User: A tryptophan sits amid the helices of this site, with leucines and tyrosines nearby. The target is a sigma-70 family RNA polymerase sigma factor from a Saprospiraceae bacterium, and the binder is a 67-residue minibinder.

Target: MQFGTFDQFYEATWSGLRGFLRSRGVHPDFLDDLLQESYLRFLAKPPRGKHFNQKKAYLYQIAIRIQIDQARRENFPRTQTSDYSPELEGQLQAKLDWSYLLNQLSEKECNLLWLAYAEEFSHEEISKIMGLQRSSIKVLLYRIKSKLKHYLE

Starting binder: MSVEEMLEERLANASPEEAVEIIIIFRFAERIARSIVEDEVGEDDEEETERLAQKLIRRILRFFARQ

Modelled complex:
Amino acid sequence: MQFGTFDQFYEATWSGLRGFLRSRGVHPDFLDDLLQESYLRFLAKPPRGKHFNQKKAYLYQIAIRIQIDQARRENFPRTQTSDYSPELEGQLQAKLDWSYLLNQLSEKECNLLWLAYAEEFSHEEISKIMGLQRSSIKVLLYRIKSKLKHYLE
Amino acid sequence: MSVEEMLEERLANASPEEAVEIIIIFRFAERIARSIVEDEVGEDDEEETERLAQKLIRRILRFFARQ
Repeated sequence: MQFGTFDQFYEATWSGLRGFLRSRGVHPDFLDDLLQESYLRFLAKPPRGKHFNQKKAYLYQIAIRIQIDQARRENFPRTQTSDYSPELEGQLQAKLDWSYLLNQLSEKECNLLWLAYAEEFSHEEISKIMGLQRSSIKVLLYRIKSKLKHYLE
Repeated sequence: MSVEEMLEERLANASPEEAVEIIIIFRFAERIARSIVEDEVGEDDEEETERLAQKLIRRILRFFARQ
């Protein structure tokens, strides 16, 4: 089986995007739907003449937009706790768990760490993805790393 | 236990989907740890930098593993 250009892009990006959405606090039950919608919108209007990381940054911008739009449809959220059990979830995912990091850092802080270190986006790319000033990103990352270091002590 | 031994242990029983997540988190831990150490140590002592980085990588990985 031969990879097409989109198939190669999908295989290279889906796990990173999934981890990014988890770093934004997206519940596991909704990850697959968000992933699928993100790729559908990417295919509907793909960027032209962009390098791989620029295409990836555009994909991530789409995913953020979808998440925000979904949150707006639930402007009056009903906190219906499903029978989510942290103990059971911990056992099923005991090896590594992003939700524990979210308890220590804000979603914005988790997003920045993921984009900078899991995905290795440049500060310019992070600026576009998150809508932050590029000059702020180095300072924010330094503060977040300092906070994480103290928590790890 | 070395970082390499921790990775092998975690991959031993992992499904393919779990293995991808494990590799991403190990890469994440390495990159954050090295960035923190570079902020503190600078360029003068590469052997100490590597020692501190490996120590910090292991602590971050234990953080993700839940106690």

How does the binder meet that tryptophan?

Model: Its second helix and its tail both lie against it, at the target's Trp98. Every structure and change in binding here is computed, not measured. Mutated residues are always the binder's, and the partners they touch are the target's.

User: Asp39, in the second helix, touches the target's Tyr142 and forms a salt bridge with Lys145. Would Asp39Glu improve on the start?

Model: No, a predicted setback, with no reliable pose. The charge is unchanged, so the extra length may be the problem.

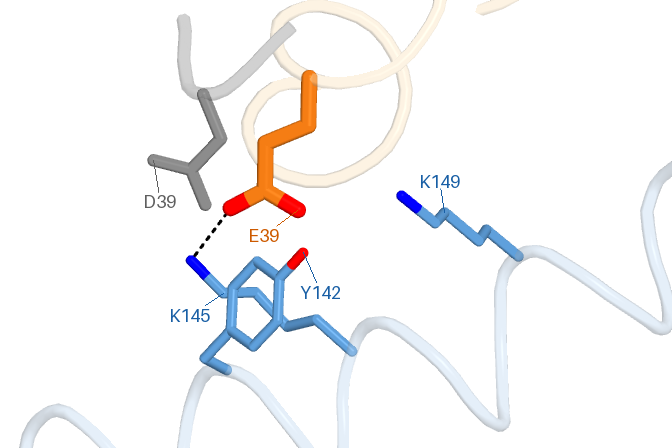
Asp39Glu near Tyr142, Lys145 and Lys149, with the old side chain gray, the new one orange and target residues blue. Dashes in these pictures mark polar contacts in a single prediction; a bond that most other predictions lack is treated as absent in the text.

User: Arg31, on the same helix, hydrogen-bonds to the backbone of the target's Tyr117 and Ala118 and pairs with Glu120. The tail's Arg66 grazes Tyr100. Do Arg31Val and Arg66Leu undermine binding?

Model: Yes, badly, in the prediction, and no clear pose emerges. Valine cannot make arginine's polar contacts, a likely cause, though not an isolated one.

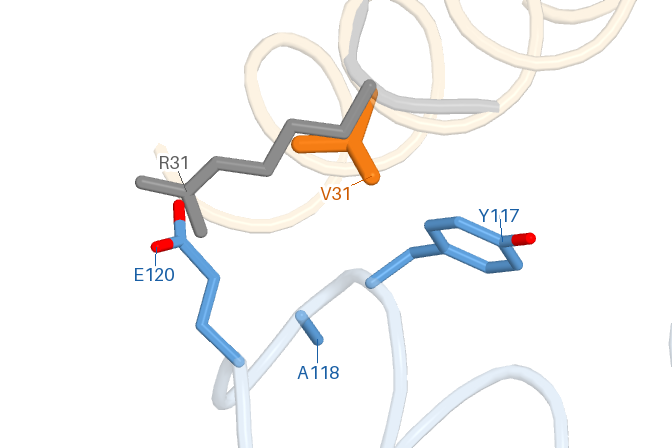
Arg31Val, overlaid on the earlier pose, near Tyr117, Ala118 and Glu120.

User: Phe28, mid-helix, rests on the target's Trp98, Leu113, Trp114, Tyr117 and Ala118. Could Phe28Met give a tighter hold?

Model: Yes, a tighter predicted hold, and this becomes the running best. Methionine keeps all those partners but Leu113, although the binder's Phe64 loses a backbone hydrogen bond to Asp97. A flexible chain may fit this aromatic pocket more easily than a ring.

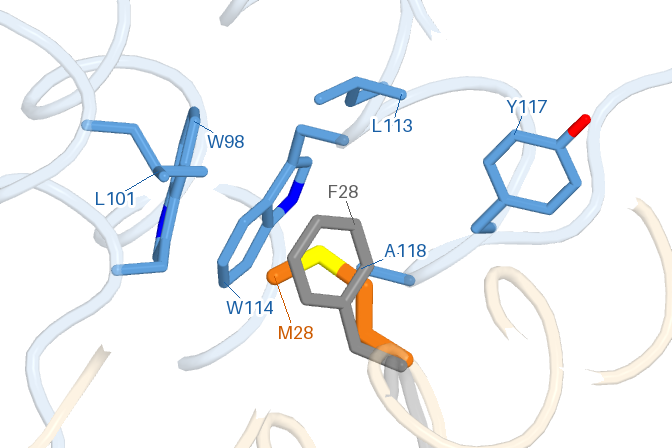
Phe28Met among Trp98, Leu113, Trp114, Tyr117 and Ala118.

User: Ile24 contacts the target's Ser15 and Trp114, while Phe63, in the tail, contacts Leu101, Gln104, Tyr151 and Leu152. Do Ile24Ala and Phe63His weaken binding?

Model: Yes, they are predicted to. Ala24 has no lasting contact, His63 keeps only Leu152, and the binder's Arg31 loses its bond to Ala118. Both mutations probably give up hydrophobic packing.

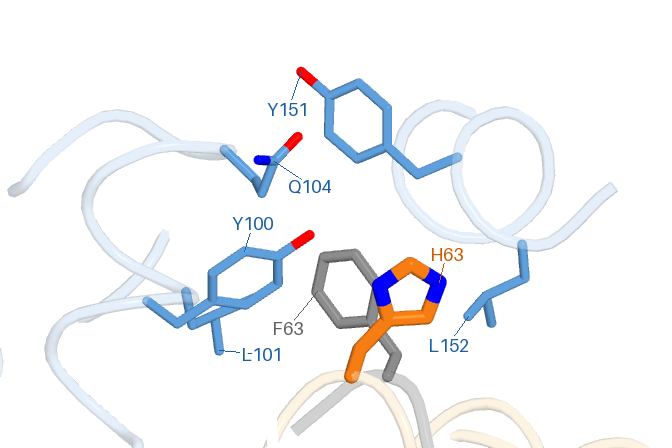
Phe63His near Leu101, Gln104, Tyr151 and Leu152.

User: Ile22 brushes the target's Leu96, and Asp39 pairs with Lys145. Predict how Ile22Met with Asp39Tyr affects complex formation.

Model: It is predicted to be strongly disfavoured, with no dependable pose. Tyrosine removes the charge facing Lys145, making it the likelier culprit.

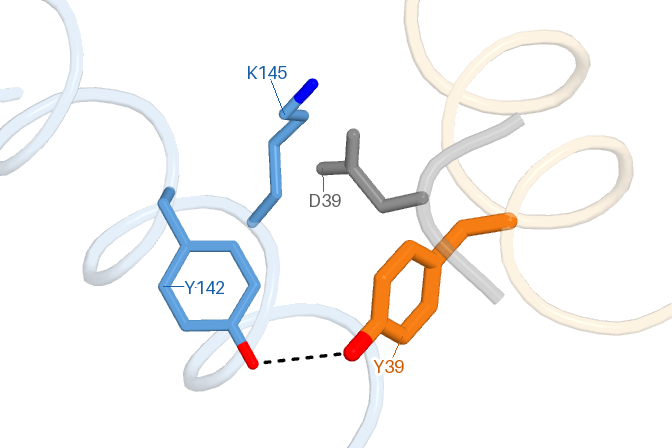
Asp39Tyr beside Tyr142 and Lys145.

User: Arg10, in the first helix, skims the target's Lys95, Arg31 holds Tyr117, Ala118 and Glu120, and the terminal Gln67 touches Tyr100. Would Arg10Ile, Arg31Val and Gln67Val improve on the running best?

Model: No, a large predicted setback, without a settled pose. Suspicion falls on Val31 again, though it has company.

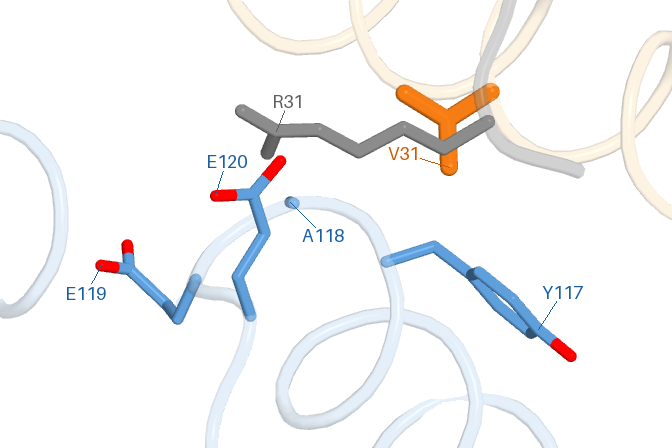
Arg31Val near Tyr117, Ala118 and Glu120.

User: Ile25 lies on the target's Leu96, Phe63 on the patch around Leu101 and Leu152, and Ala65 has no steady partner. Do Ile25Leu, Phe63Tyr and Ala65Leu undermine the running best?

Model: Yes, predicted binding drops. Leu25 moves to Trp98, Tyr63 meets Leu102 and Leu152, and Leu65 grazes Leu101, which the binder's Phe64 leaves. Contacts are gained elsewhere too, so the reshuffle offers no clear cause.

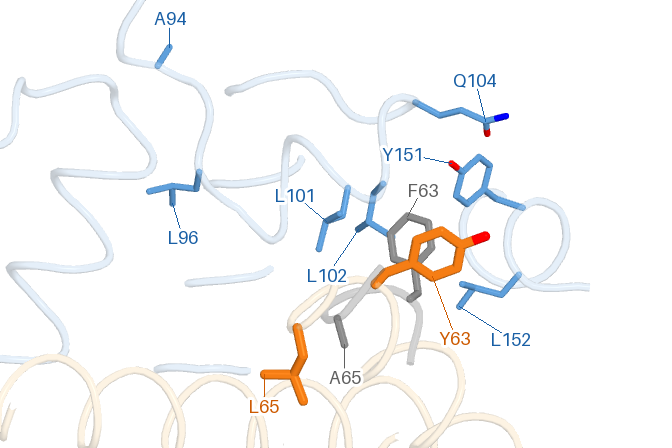
Phe63Tyr and Ala65Leu near Leu101, Leu102 and Leu152.

User: With Ile22 brushing the target's Leu96 and Arg31 bonded to Tyr117, Ala118 and Glu120, could Ile22Met and Arg31Glu tighten the hold?

Model: No, the modelled hold is looser. Met22 loses contact, and Glu31 still touches Tyr117 but forfeits the bonds and puts a negative charge near Glu120. Losing arginine's network plausibly hurts, as with valine.

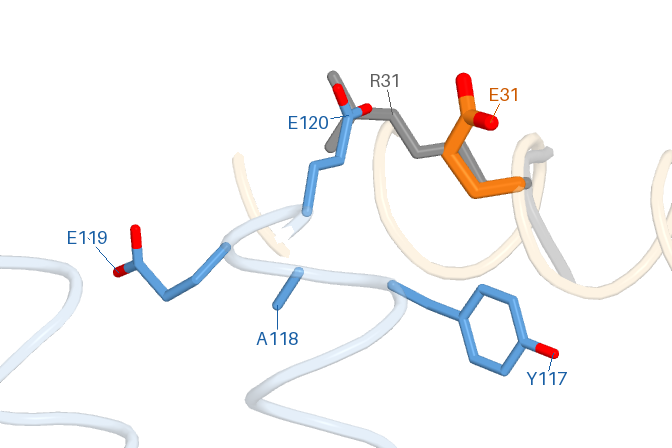
Arg31Glu near Tyr117, Ala118 and Glu120.

User: Gln67 leans on the target's Tyr100. Does Gln67Glu weaken binding?

Model: Yes, according to the prediction. Glu67 loses that contact, and the binder's Phe63 and Phe64 let go of Leu101 and Trp98 respectively. The added charge may unsettle the tail.

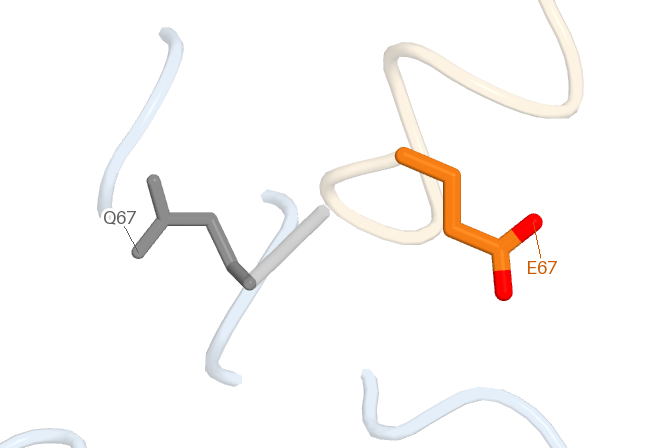
Gln67Glu, with the old binder overlaid on the new pose and no target residue close enough to draw.

User: Arg31 and Asp39 pair with the target's Glu120 and Lys145, while Ala65 is free. What do Arg31Ala, Asp39Val and Ala65Tyr do to complex formation?

Model: It is predicted to be heavily disfavoured, and the pose is uncertain. Removing two salt bridges at once is a plausible reason.

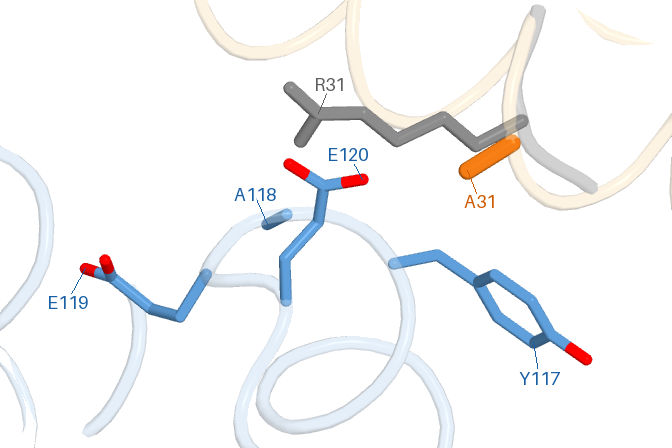
Arg31Ala, overlaid on the earlier pose, near Tyr117, Ala118 and Glu120.

User: Met28 nestles among the target's Trp98, Trp114, Tyr117 and Ala118. Would Met28Trp be an improvement?

Model: No, a large predicted setback, even though Trp28 adds Leu101 and Leu113 and hydrogen-bonds to the Leu113 backbone. The contacts don't explain it, but crowding would fit the order of methionine, then phenylalanine, then tryptophan.

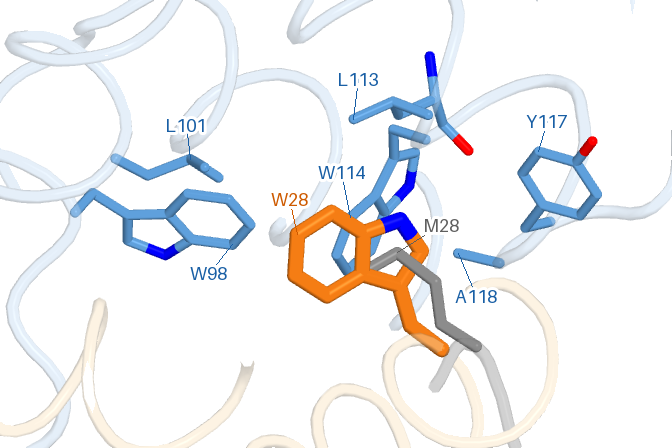
Met28Trp among Trp98, Leu101, Leu113, Trp114 and Tyr117.

User: Glu18 skims the target's Lys95, Ile32 sits on Leu113 and Tyr117, and Phe64 on Trp98 and Leu101. Do Glu18Arg, Ile32Phe and Phe64Tyr undermine the running best?

Model: Yes, severely, in the prediction, leaving no trustworthy pose. A ring at 32 might crowd the interface, or Arg18 might repel Lys95; the effects can't be separated.

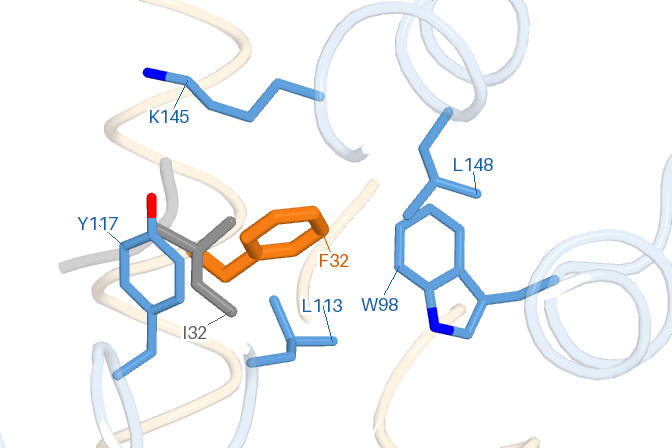
Ile32Phe near Trp98, Leu113, Tyr117 and Leu148.

User: Leu56, in the third helix, just reaches the target's Leu152, and Ala65 has no regular partner. Could Leu56Ala and Ala65Gly tighten the hold?

Model: No, the predicted hold stays similar, and neither is kept. Ala56 still skims Leu152, Gly65 brushes Leu101, and the binder's Phe64 leaves Trp98. The two replaced side chains seem to contribute little.

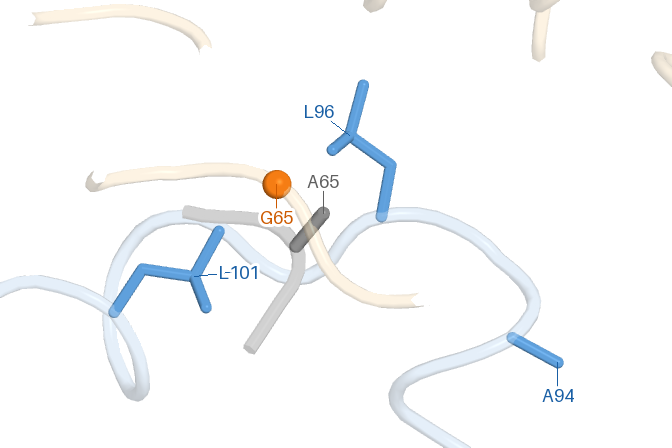
Ala65Gly near Ala94, Leu96 and Leu101.

User: Glu17, early in the second helix, grazes the target's Trp14. Does Glu17Asp weaken binding?

Model: No, predicted binding looks unaffected, and Glu17 stays. Asp17 sits more fully against Trp14, but this edge position apparently accepts either acid.

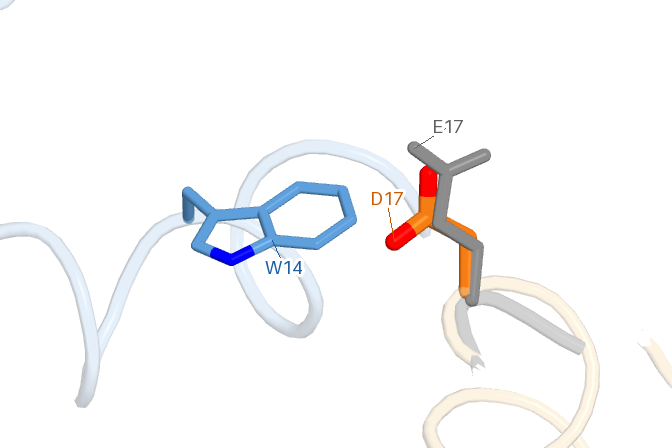
Glu17Asp beside Trp14.

User: Ile60, in the third helix, touches the target's Leu152, and Phe63 touches Leu101, Gln104, Tyr151 and Leu152. Predict the effect of Ile60Met with Phe63Tyr.

Model: Complex formation is predicted to be favoured, and both enter the running best. Met60 reaches Trp98, while Tyr63 leaves its patch and only brushes Ala94, so the tail seems to rearrange. Tyr63 also appeared in a losing step, which points to Met60 or the pairing without isolating either.

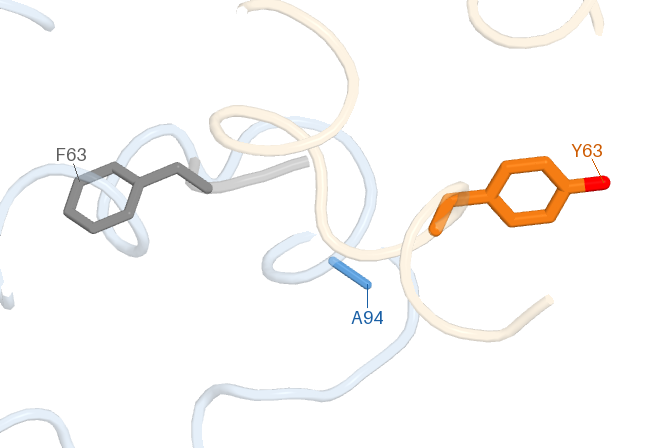
Phe63Tyr near Ala94, with the old binder overlaid on the new pose.

User: Phe64 now has no steady partner. Would Phe64His improve on the running best?

Model: No, a lateral change in the prediction, and it is not kept. His64 meets the target's Ala94, while the binder's Val20 slips off Ser15. With the ring already disengaged, there is probably little to lose.

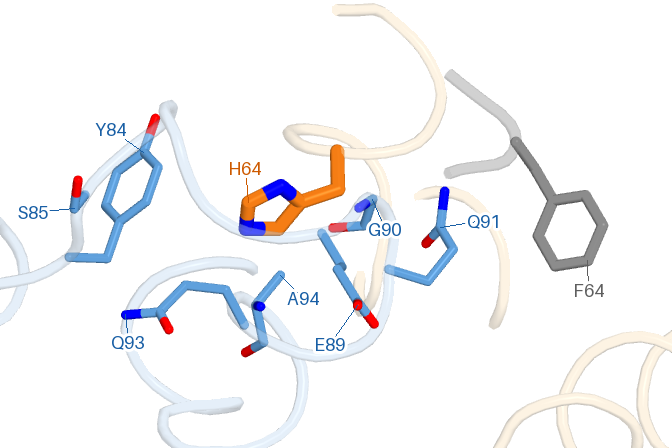
Phe64His near Gln91, Gln93 and Ala94, with the old binder overlaid on the new pose.

User: Val20, in the second helix, touches the target's Ser15, while Glu4, in the first, and Phe64 lack steady partners. Do Glu4Ala, Val20Lys and Phe64His undermine the running best?

Model: No, they are predicted to build on it, and all are kept. Lys20 forms a salt bridge with Glu11 and lies along Trp14 and Ser15, His64 touches Lys95, and Ala4 stays clear. Since His64 alone changes little, Lys20 is the likeliest contributor, though it is never tried alone.

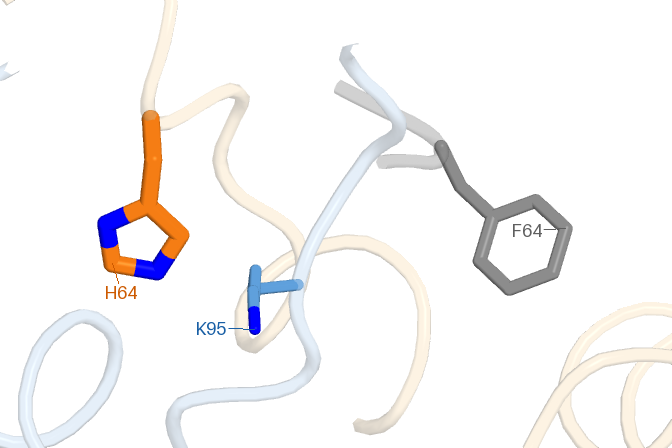
Phe64His beside Lys95, with the old binder overlaid on the new pose.

User: Which design is best overall?

Model: The one carrying Glu4Ala, Val20Lys, Phe28Met, Ile60Met, Phe63Tyr and Phe64His. It is predicted to bind far better than the start, with a confidently modelled interface.

Final binder: MSVAEMLEERLANASPEEAKEIIIIFRMAERIARSIVEDEVGEDDEEETERLAQKLIRRMLRYHARQ

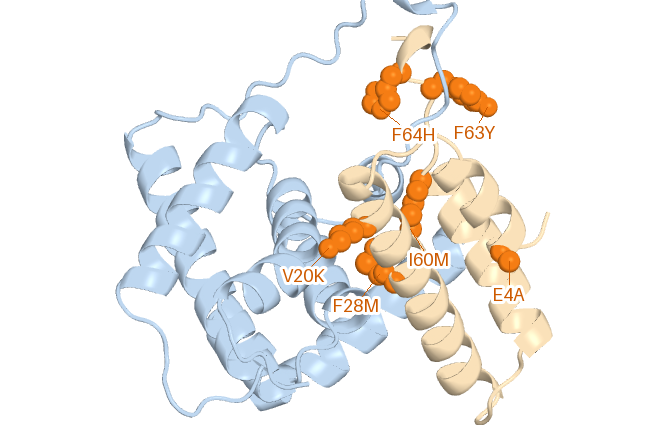
The final complex, with the target pale blue, the binder pale orange and the changed side chains as orange spheres.

User: What does this target want from a binder?

Model: The predictions favour a hydrophobic helix face flanked by matching charges. At the centre, the binder's Met28, with Ile24, Ile25 and Ile32, covers the target's Trp98, Leu113, Trp114 and Tyr117. The binder's Met60 adds another flexible chain against Trp98 and Leu101.

Around that core, they favour arginine at 31 for the target's Glu120 and nearby backbone, a short acid at 39 for Lys145, and probably lysine at 20 for Glu11. The binder's Ser35 and Glu40 also bond to Lys145 and Lys149 respectively, but are never varied.

Positions 17 and 56 look tolerant, as does 64 once the tail shifts. The predictions argue against bulky rings at 28, an acid at 67, and replacing Arg31 or Asp39, since every variant that changes either fares worse.